Nanobody mutations against a TFIIB-type zinc ribbon protein

A tryptophan on a strand marks the binding site on this target, a TFIIB-type zinc ribbon-containing protein from the Bacteroidota/Chlorobiota group. The surrounding helices and loops offer aromatic, aliphatic and charged side chains. All structures and binding outcomes here are computational predictions, and none comes from an assay.

Target sequence: MNECKTERNDPYTNNKGTMKRFKDKGELLSHFYDYRIVACPKCSKPVDLQDLKVTCIHCGFNKEFKPVDSWYSLHPITVEIEDFLKISCCGHTLWAMNLEHLDFLERYVESDLRERAPNINKSLASRLPKWIKSKKNRSEILKGISRLRLRLNENNYKSKNTPS

Starting nanobody: QVQLQESGGGLVQPGGSLRLSCTASESLDDFQIVGWYRQISGKERELVARIFIWFGVIDYSDSVKGRFTITRDNTKNTVYLQMNSLKRGDTAVYYCNAYKLGPEPTKEIWGQGTQVTVSS

The two are predicted to dock like this:
Amino acid sequence: MNECKTERNDPYTNNKGTMKRFKDKGELLSHFYDYRIVACPKCSKPVDLQDLKVTCIHCGFNKEFKPVDSWYSLHPITVEIEDFLKISCCGHTLWAMNLEHLDFLERYVESDLRERAPNINKSLASRLPKWIKSKKNRSEILKGISRLRLRLNENNYKSKNTPS
Amino acid sequence: QVQLQESGGGLVQPGGSLRLSCTASESLDDFQIVGWYRQISGKERELVARIFIWFGVIDYSDSVKGRFTITRDNTKNTVYLQMNSLKRGDTAVYYCNAYKLGPEPTKEIWGQGTQVTVSS
Repeated sequence: MNECKTERNDPYTNNKGTMKRFKDKGELLSHFYDYRIVACPKCSKPVDLQDLKVTCIHCGFNKEFKPVDSWYSLHPITVEIEDFLKISCCGHTLWAMNLEHLDFLERYVESDLRERAPNINKSLASRLPKWIKSKKNRSEILKGISRLRLRLNENNYKSKNTPS
Repeated sequence: QVQLQESGGGLVQPGGSLRLSCTASESLDDFQIVGWYRQISGKERELVARIFIWFGVIDYSDSVKGRFTITRDNTKNTVYLQMNSLKRGDTAVYYCNAYKLGPEPTKEIWGQGTQVTVSS
């Protein structure tokens, strides 16, 4: 039986004939940090940083990073390796760790209603910057997200984690 | 140029408390990480506490867990370090540190430091 008929109030299902909704289900940073899309330090092309390792399929750059402390393994050395998915937006910088995080931001920003489950103050959505939450910035943010996706395609990004 | 201004250091007895403040010259939303490092005389700077701004994740060094608390106030562009149960080994210059988020390469920024002295 297909679940589309039973999930009309869930913003992650089809919104046939209703406003787009975003429901904060308590997603945490840990739901998104399986990998980072980084700029290769040698050739600047987008590659995955996963398990503290980068192997650039474009130029052969290869490095294993040492953990700084426990949970920061996804961001062990910010100044040594740059996130690829960042762009000027709304007088700020629009940034995403990977495709799943970018998809999350897009769903949040494009929604007409942004529901919040009670007592979820630590969620990713609840902690988004004010300028991301501001609906006046919706159009510019969505354009920024689209530009970031285009940059991945233009640079031949190939994810080890993308289902196909 | 982005600036970080620390305040709140001083002299305190063992077991005492201090609160450090670090005020940024622009919105905290423009930073990836803001935190506190310290330099004990004759040693390298070491992490004390940091907050990943967008995700609100907080990391403490083992030596300060349970005694220090990092918080932020976005309306004042300020990050605080509440230091309780201070020990003589906490004597150091405390530095605010931040990583500015931008389309350009990430830029590391340091404050000028504030002295904390735990002594009788």

Numbering is sequential along each chain, making that tryptophan target W95. Every mutated position is the binder's, and each mutant is compared with the parent sequence, the best design so far.

Mutant 1. D to Q at position 59, in CDR2, leaves an equally good predicted binder. D59 only grazes target D69 and W71, while Q59 hydrogen-bonds to target D69 and H75. The new bonds bring no evident gain, and D59 stays.

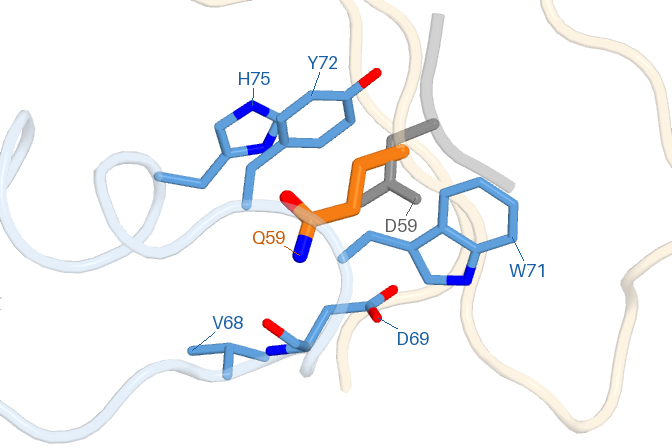
D to Q at position 59, with the old side chain gray, the new one orange and target residues, including D69, W71 and H75, blue. The close-ups each come from a single predicted structure, whose polar contacts are dashed; some don't hold up in repeat predictions, and the text doesn't count them.

Mutant 2. The binder bearing P to K at position 105, in CDR3, is predicted to stick better than the parent sequence. Both residues merely brush target E82 and K86, so contacts do not explain the gain, though a positive charge may suit nearby E82. K105 is carried forward.

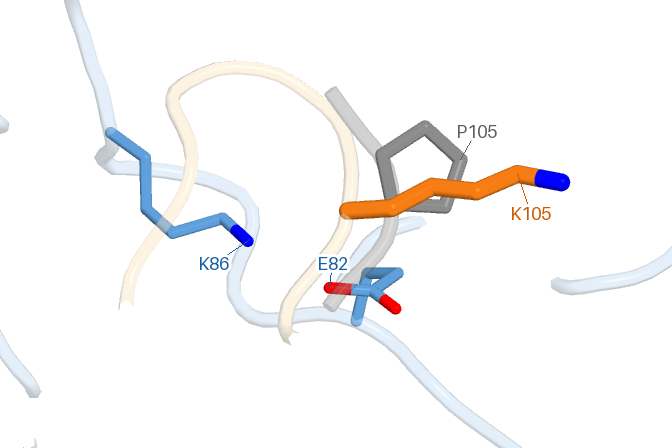
P to K at position 105, beside target E82 and K86.

Mutant 3. With D to Q at position 30, F to W at 55 and Y to V at 99, the modelled mutant looks far worse than the parent sequence. In the parent, D30 hydrogen-bonds to target H92, F55 nestles against target L29, W95, H101 and L124, and Y99 meets target V79. The mutant cannot be placed reliably, and no single mutation can be blamed.

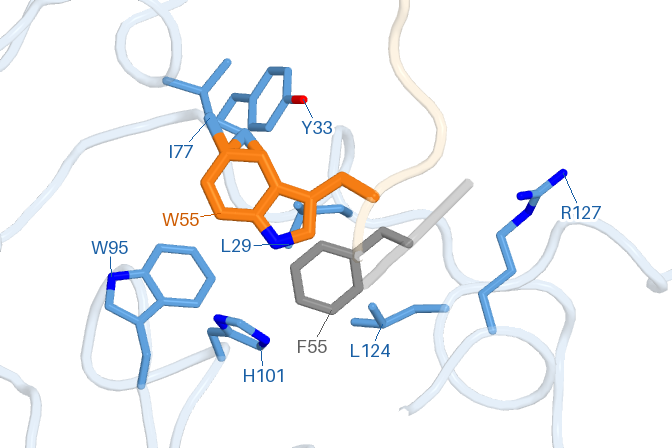
F to W at position 55, among target L29, W95, H101 and L124.

Mutant 4. V to I at position 57, in CDR2, leaves predicted binding about the same. Either side chain rests on target L29, and binder F55 picks up target M97 without clear benefit. The mutation is not kept.

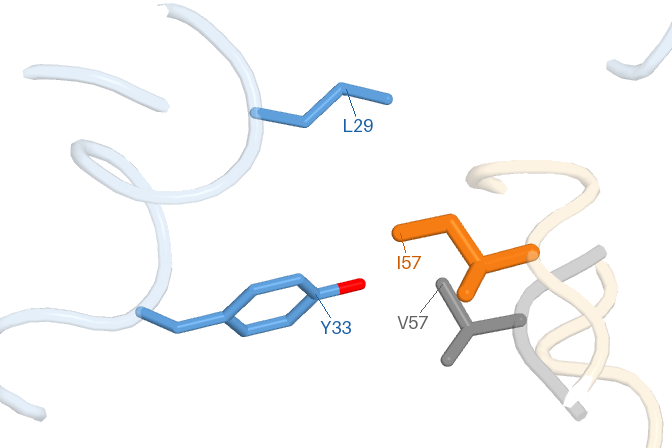
V to I at position 57, beside target L29 and Y33.

Mutant 5. The binder bearing G to D at position 56, P to I at 103 and K to W at 105 is expected to stick far worse than the parent sequence. In the parent, the G56 backbone hydrogen-bonds to target R127, P103 lies against target I87 and S88, and K105 skims target E82. Larger side chains may fit poorly, but the mutant has no dependable pose to inspect.

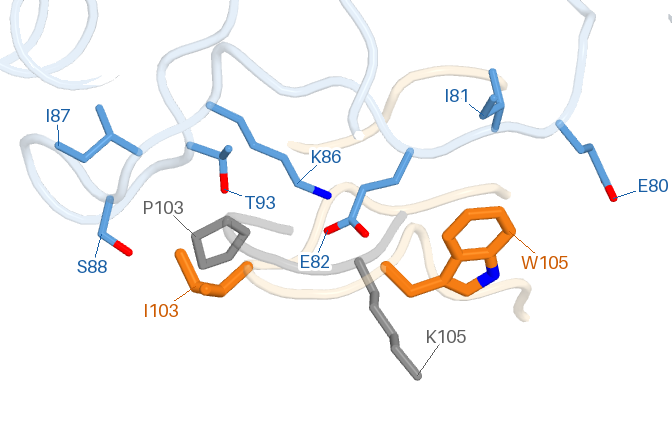
P to I at position 103 and K to W at 105, near target E82, I87 and S88.

Mutant 6. With V to F at position 57, G to R at 102 and T to Y at 106, the mutant looks like a better predicted binder and becomes the parent sequence. F57 trades target L29 for Y33 and H75, plausible partners for a ring. R102 keeps the backbone bond to target K86. Y106 keeps the backbone bond to target E82, lies against V79 and E82, and hydrogen-bonds to D83 instead of K86. The credit cannot be divided.

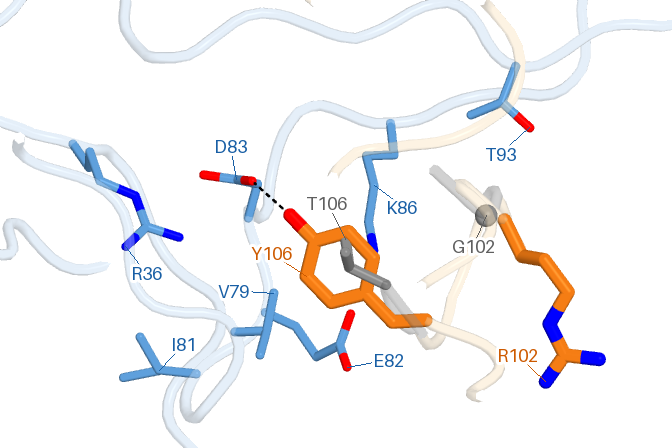
T to Y at position 106 and G to R at 102, near target E82, D83 and K86.

Mutant 7. F to V at position 55, F to K at 57 and D to H at 59 leave a far weaker predicted binder, with no trustworthy pose. D59 is peripheral in the parent, but F55 covers target L29, W95 and M97, and F57 meets target Y33 and H75. Removing both rings probably costs nonpolar packing.

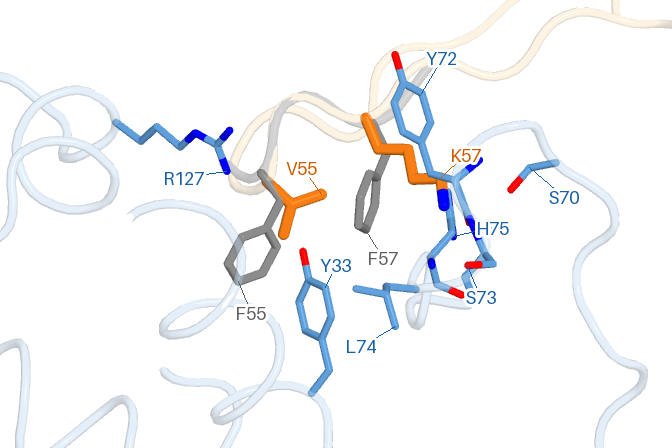
F to V at position 55 and F to K at 57, overlaid on the parent's pose near target Y33 and H75.

Mutant 8. The binder bearing K to V at position 105 is predicted to stick far worse than the parent sequence. Both side chains lean on target E82, while binder F52 loses target H75. Valine cannot complement a carboxylate, so the missing charge is a likely cause.

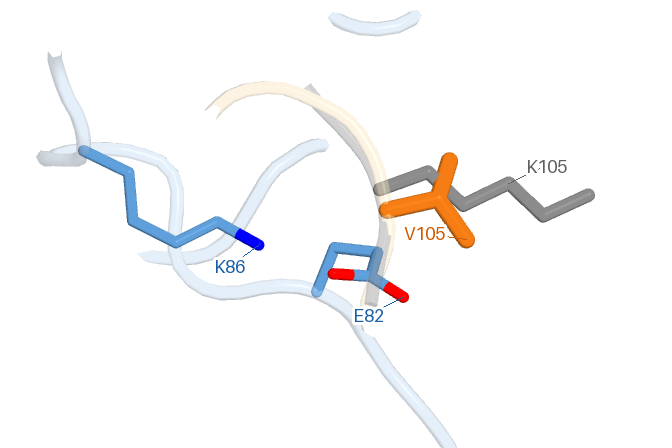
K to V at position 105, beside target E82 and K86.

Mutant 9. With F to M at position 55, F to Y at 57 and E to Y at 104, the modelled mutant looks worse than the parent sequence. M55 adds target I77 but lacks the backbone bond to R127. Y57 leaves target Y33 and H75 for W71, and position 104 stays marginal. Binder I33 and F52 also lose contacts, suggesting a looser fit.

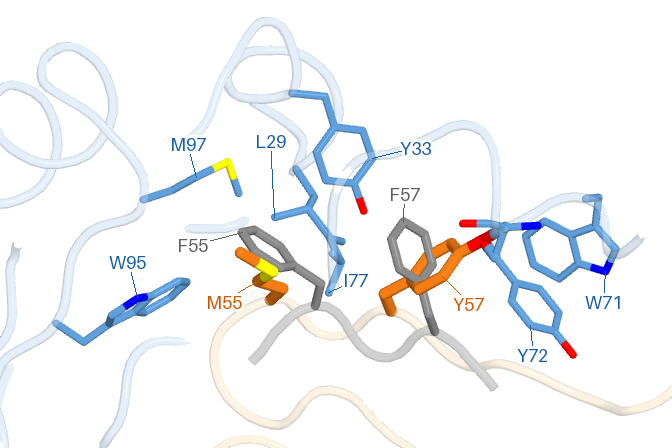
F to M at position 55 and F to Y at 57, near target Y33, W71 and W95.

Mutant 10. I to V at position 33, F to L at 55 and G to P at 56 make a stronger predicted binder, and all are carried forward. In CDR1, position 33 moves from target V79 to T78. L55 retains only target W95, but P56 settles against target Y33 and R127, where glycine had no steady partner. Binder Q32 gains a hydrogen bond to target D83, while binder R102 loses its bond to target K86. Proline may also stiffen CDR2, though its effect is not isolated.

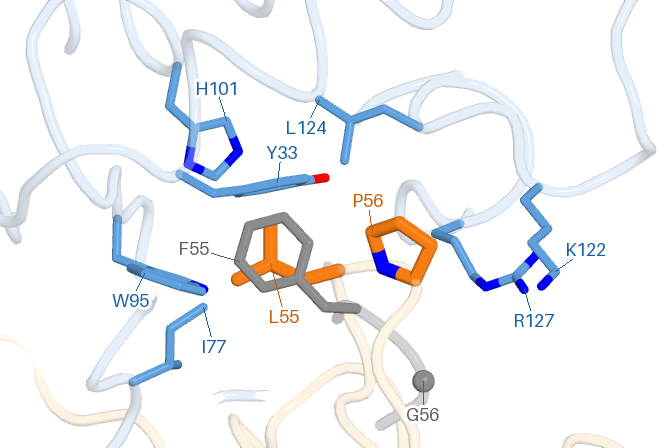
F to L at position 55 and G to P at 56, near target Y33, W95 and R127.

Mutant 11. The binder bearing F to K at position 57, Y to E at 99 and Y to N at 106 is expected to stick far worse than the parent sequence. The original rings cover target Y33, I77, T78, E82, D83 and K86. Polar replacements probably sacrifice that packing, although the mutant's placement is too uncertain to tell.

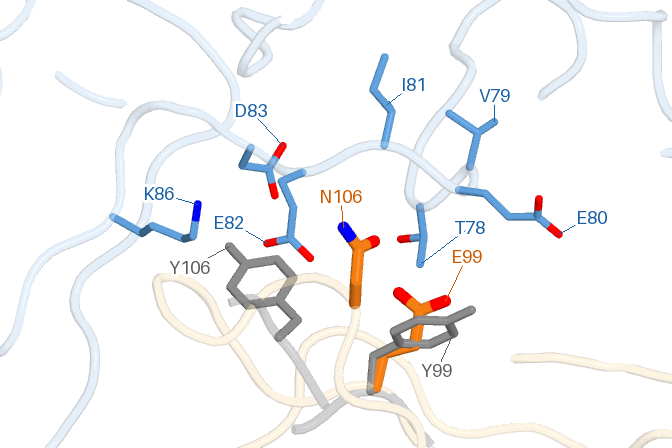
Y to N at position 106 and Y to E at 99, overlaid on the parent's pose near target T78, E82 and D83.

Mutant 12. With W to F at position 54, in CDR2, the mutant looks like a far worse predicted binder. W54 spans target W95, P129, W131 and I132, whereas F54 reaches only W95 and P129. The pose shifts, and binder Q32, F57 and Y106 lose contacts, suggesting that the larger indole anchors the interface.

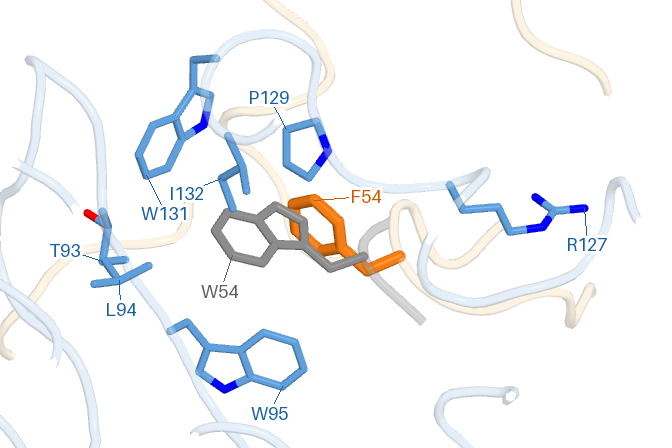
W to F at position 54, among target W95, P129, W131 and I132.

Mutant 13. P to G at position 56, E to T at 104 and Y to T at 106 leave a far weaker predicted binder. Both threonines hydrogen-bond to target K86, and T106 also to target E82. However, the proline's packing against target Y33 and R127 disappears, as does the tyrosine's hold on target D83. The added bonds apparently cannot compensate.

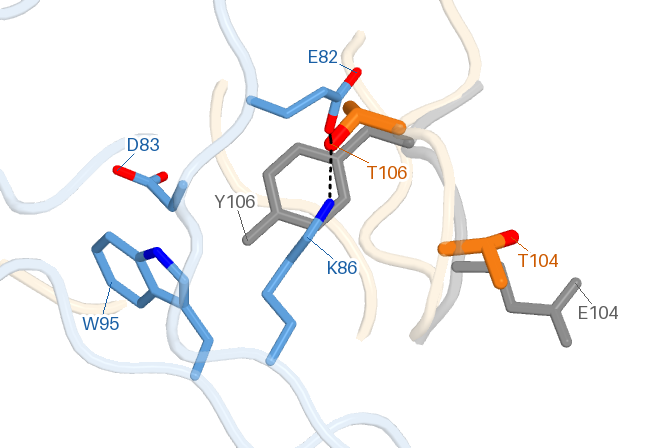
Y to T at position 106 and E to T at 104, near target E82, D83 and K86.

Mutant 14. The binder bearing L to Q at position 55, P to D at 56 and F to I at 57 is predicted to stick worse than the parent sequence. Q55 leaves target W95 for L29, Y33 and I77, while D56 and I57 make only glancing contact. The binder shifts and its W54 loses target W131, consistent with poorer nonpolar packing along CDR2.

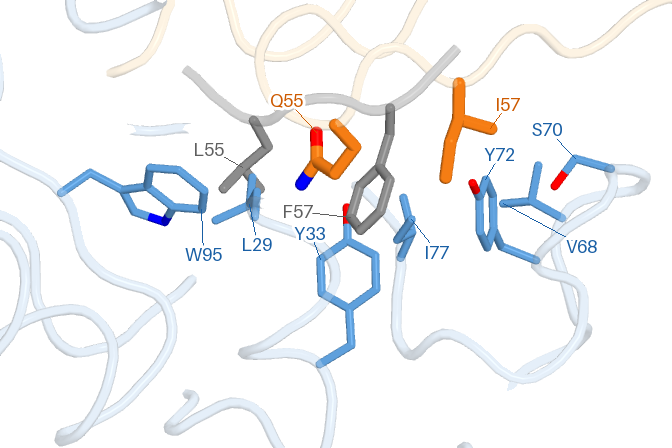
L to Q at position 55 and F to I at 57, near target Y33, I77 and W95.

Mutant 15. With F to M at position 57, L to I at 101 and Y to W at 106, the modelled mutant looks far worse than the parent sequence. M57 loses target I77, I101 loses the backbone bond to target T93, and W106, lacking a hydroxyl, forms no bond to target D83. Any of these losses could matter.

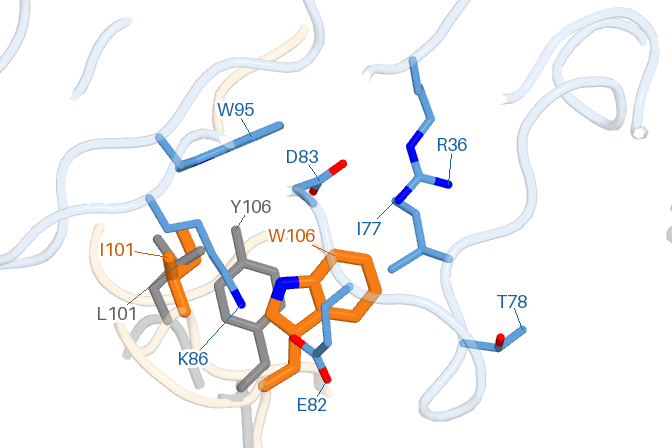
Y to W at position 106 and L to I at 101, near target E82, D83 and W95.

Mutant 16. K to R at position 105 leaves an equally good predicted binder. R105 touches target E82 more lightly than lysine does, which suggests that charge matters more than close packing here. K105 stays.

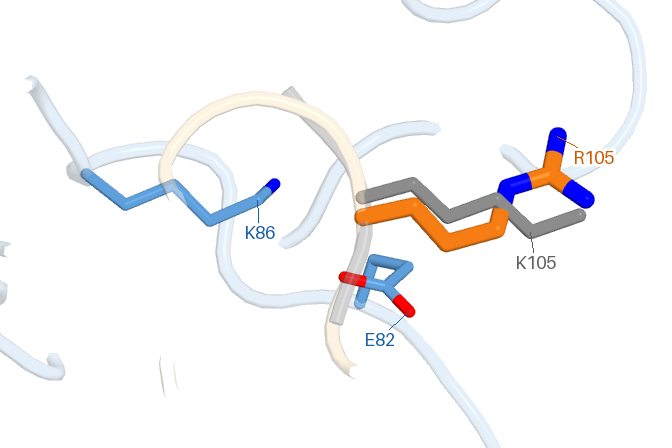
K to R at position 105, beside target E82 and K86.

Mutant 17. The binder bearing I to F at position 53, F to L at 57 and P to V at 103 is expected to stick worse than the parent sequence. Position 53 remains peripheral, L57 swaps target I77 for H75, and V103 adds a backbone bond to target K86. The pose shifts, parting binder Q32 from its bond to target D83 and binder P56 from target Y33, which may outweigh the new contacts.

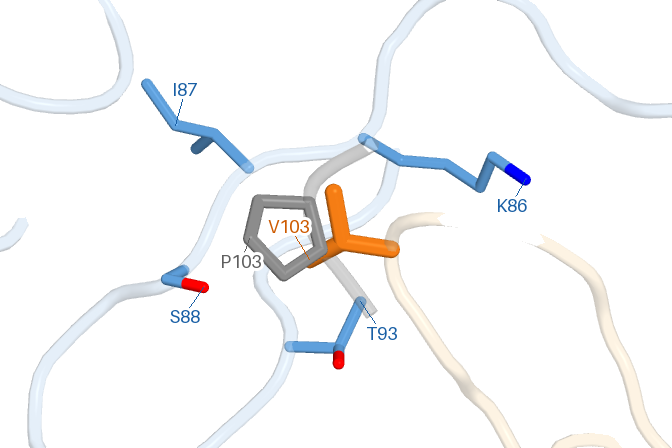
P to V at position 103, near target K86, I87, S88 and T93.

The best design is mutant 10, which also inherits the mutations of mutants 2 and 6. It is predicted to bind far better than the start, through a confidently modelled interface.

Final nanobody: QVQLQESGGGLVQPGGSLRLSCTASESLDDFQVVGWYRQISGKERELVARIFIWLPFIDYSDSVKGRFTITRDNTKNTVYLQMNSLKRGDTAVYYCNAYKLRPEKYKEIWGQGTQVTVSS

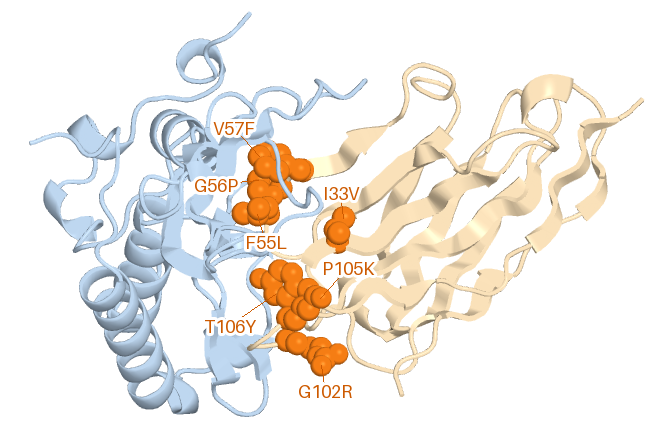
The final complex, with the target pale blue, the binder pale orange and side chains that differ from the start as orange spheres.

The predictions favor a nonpolar CDR2, with W54 against target W95, P129, W131 and I132, and a positive K or R at binder position 105 near target E82. Single mutations support both preferences.

Evidence from combined mutations favors L55 on target W95, P56 on target Y33 and R127, and F57 on target Y33 and I77. In CDR3, it favors Y106 lying across target E82 and bonding to D83. The best model also retains L101 and P103 along the target's strands, and places binder V33 and Y99 on target T78.

The predictions disfavor a smaller ring at position 54, loss of the charge at 105, and combinations that turn packing residues polar. Extra hydrogen bonds alone are a poor guide to predicted binding at this site.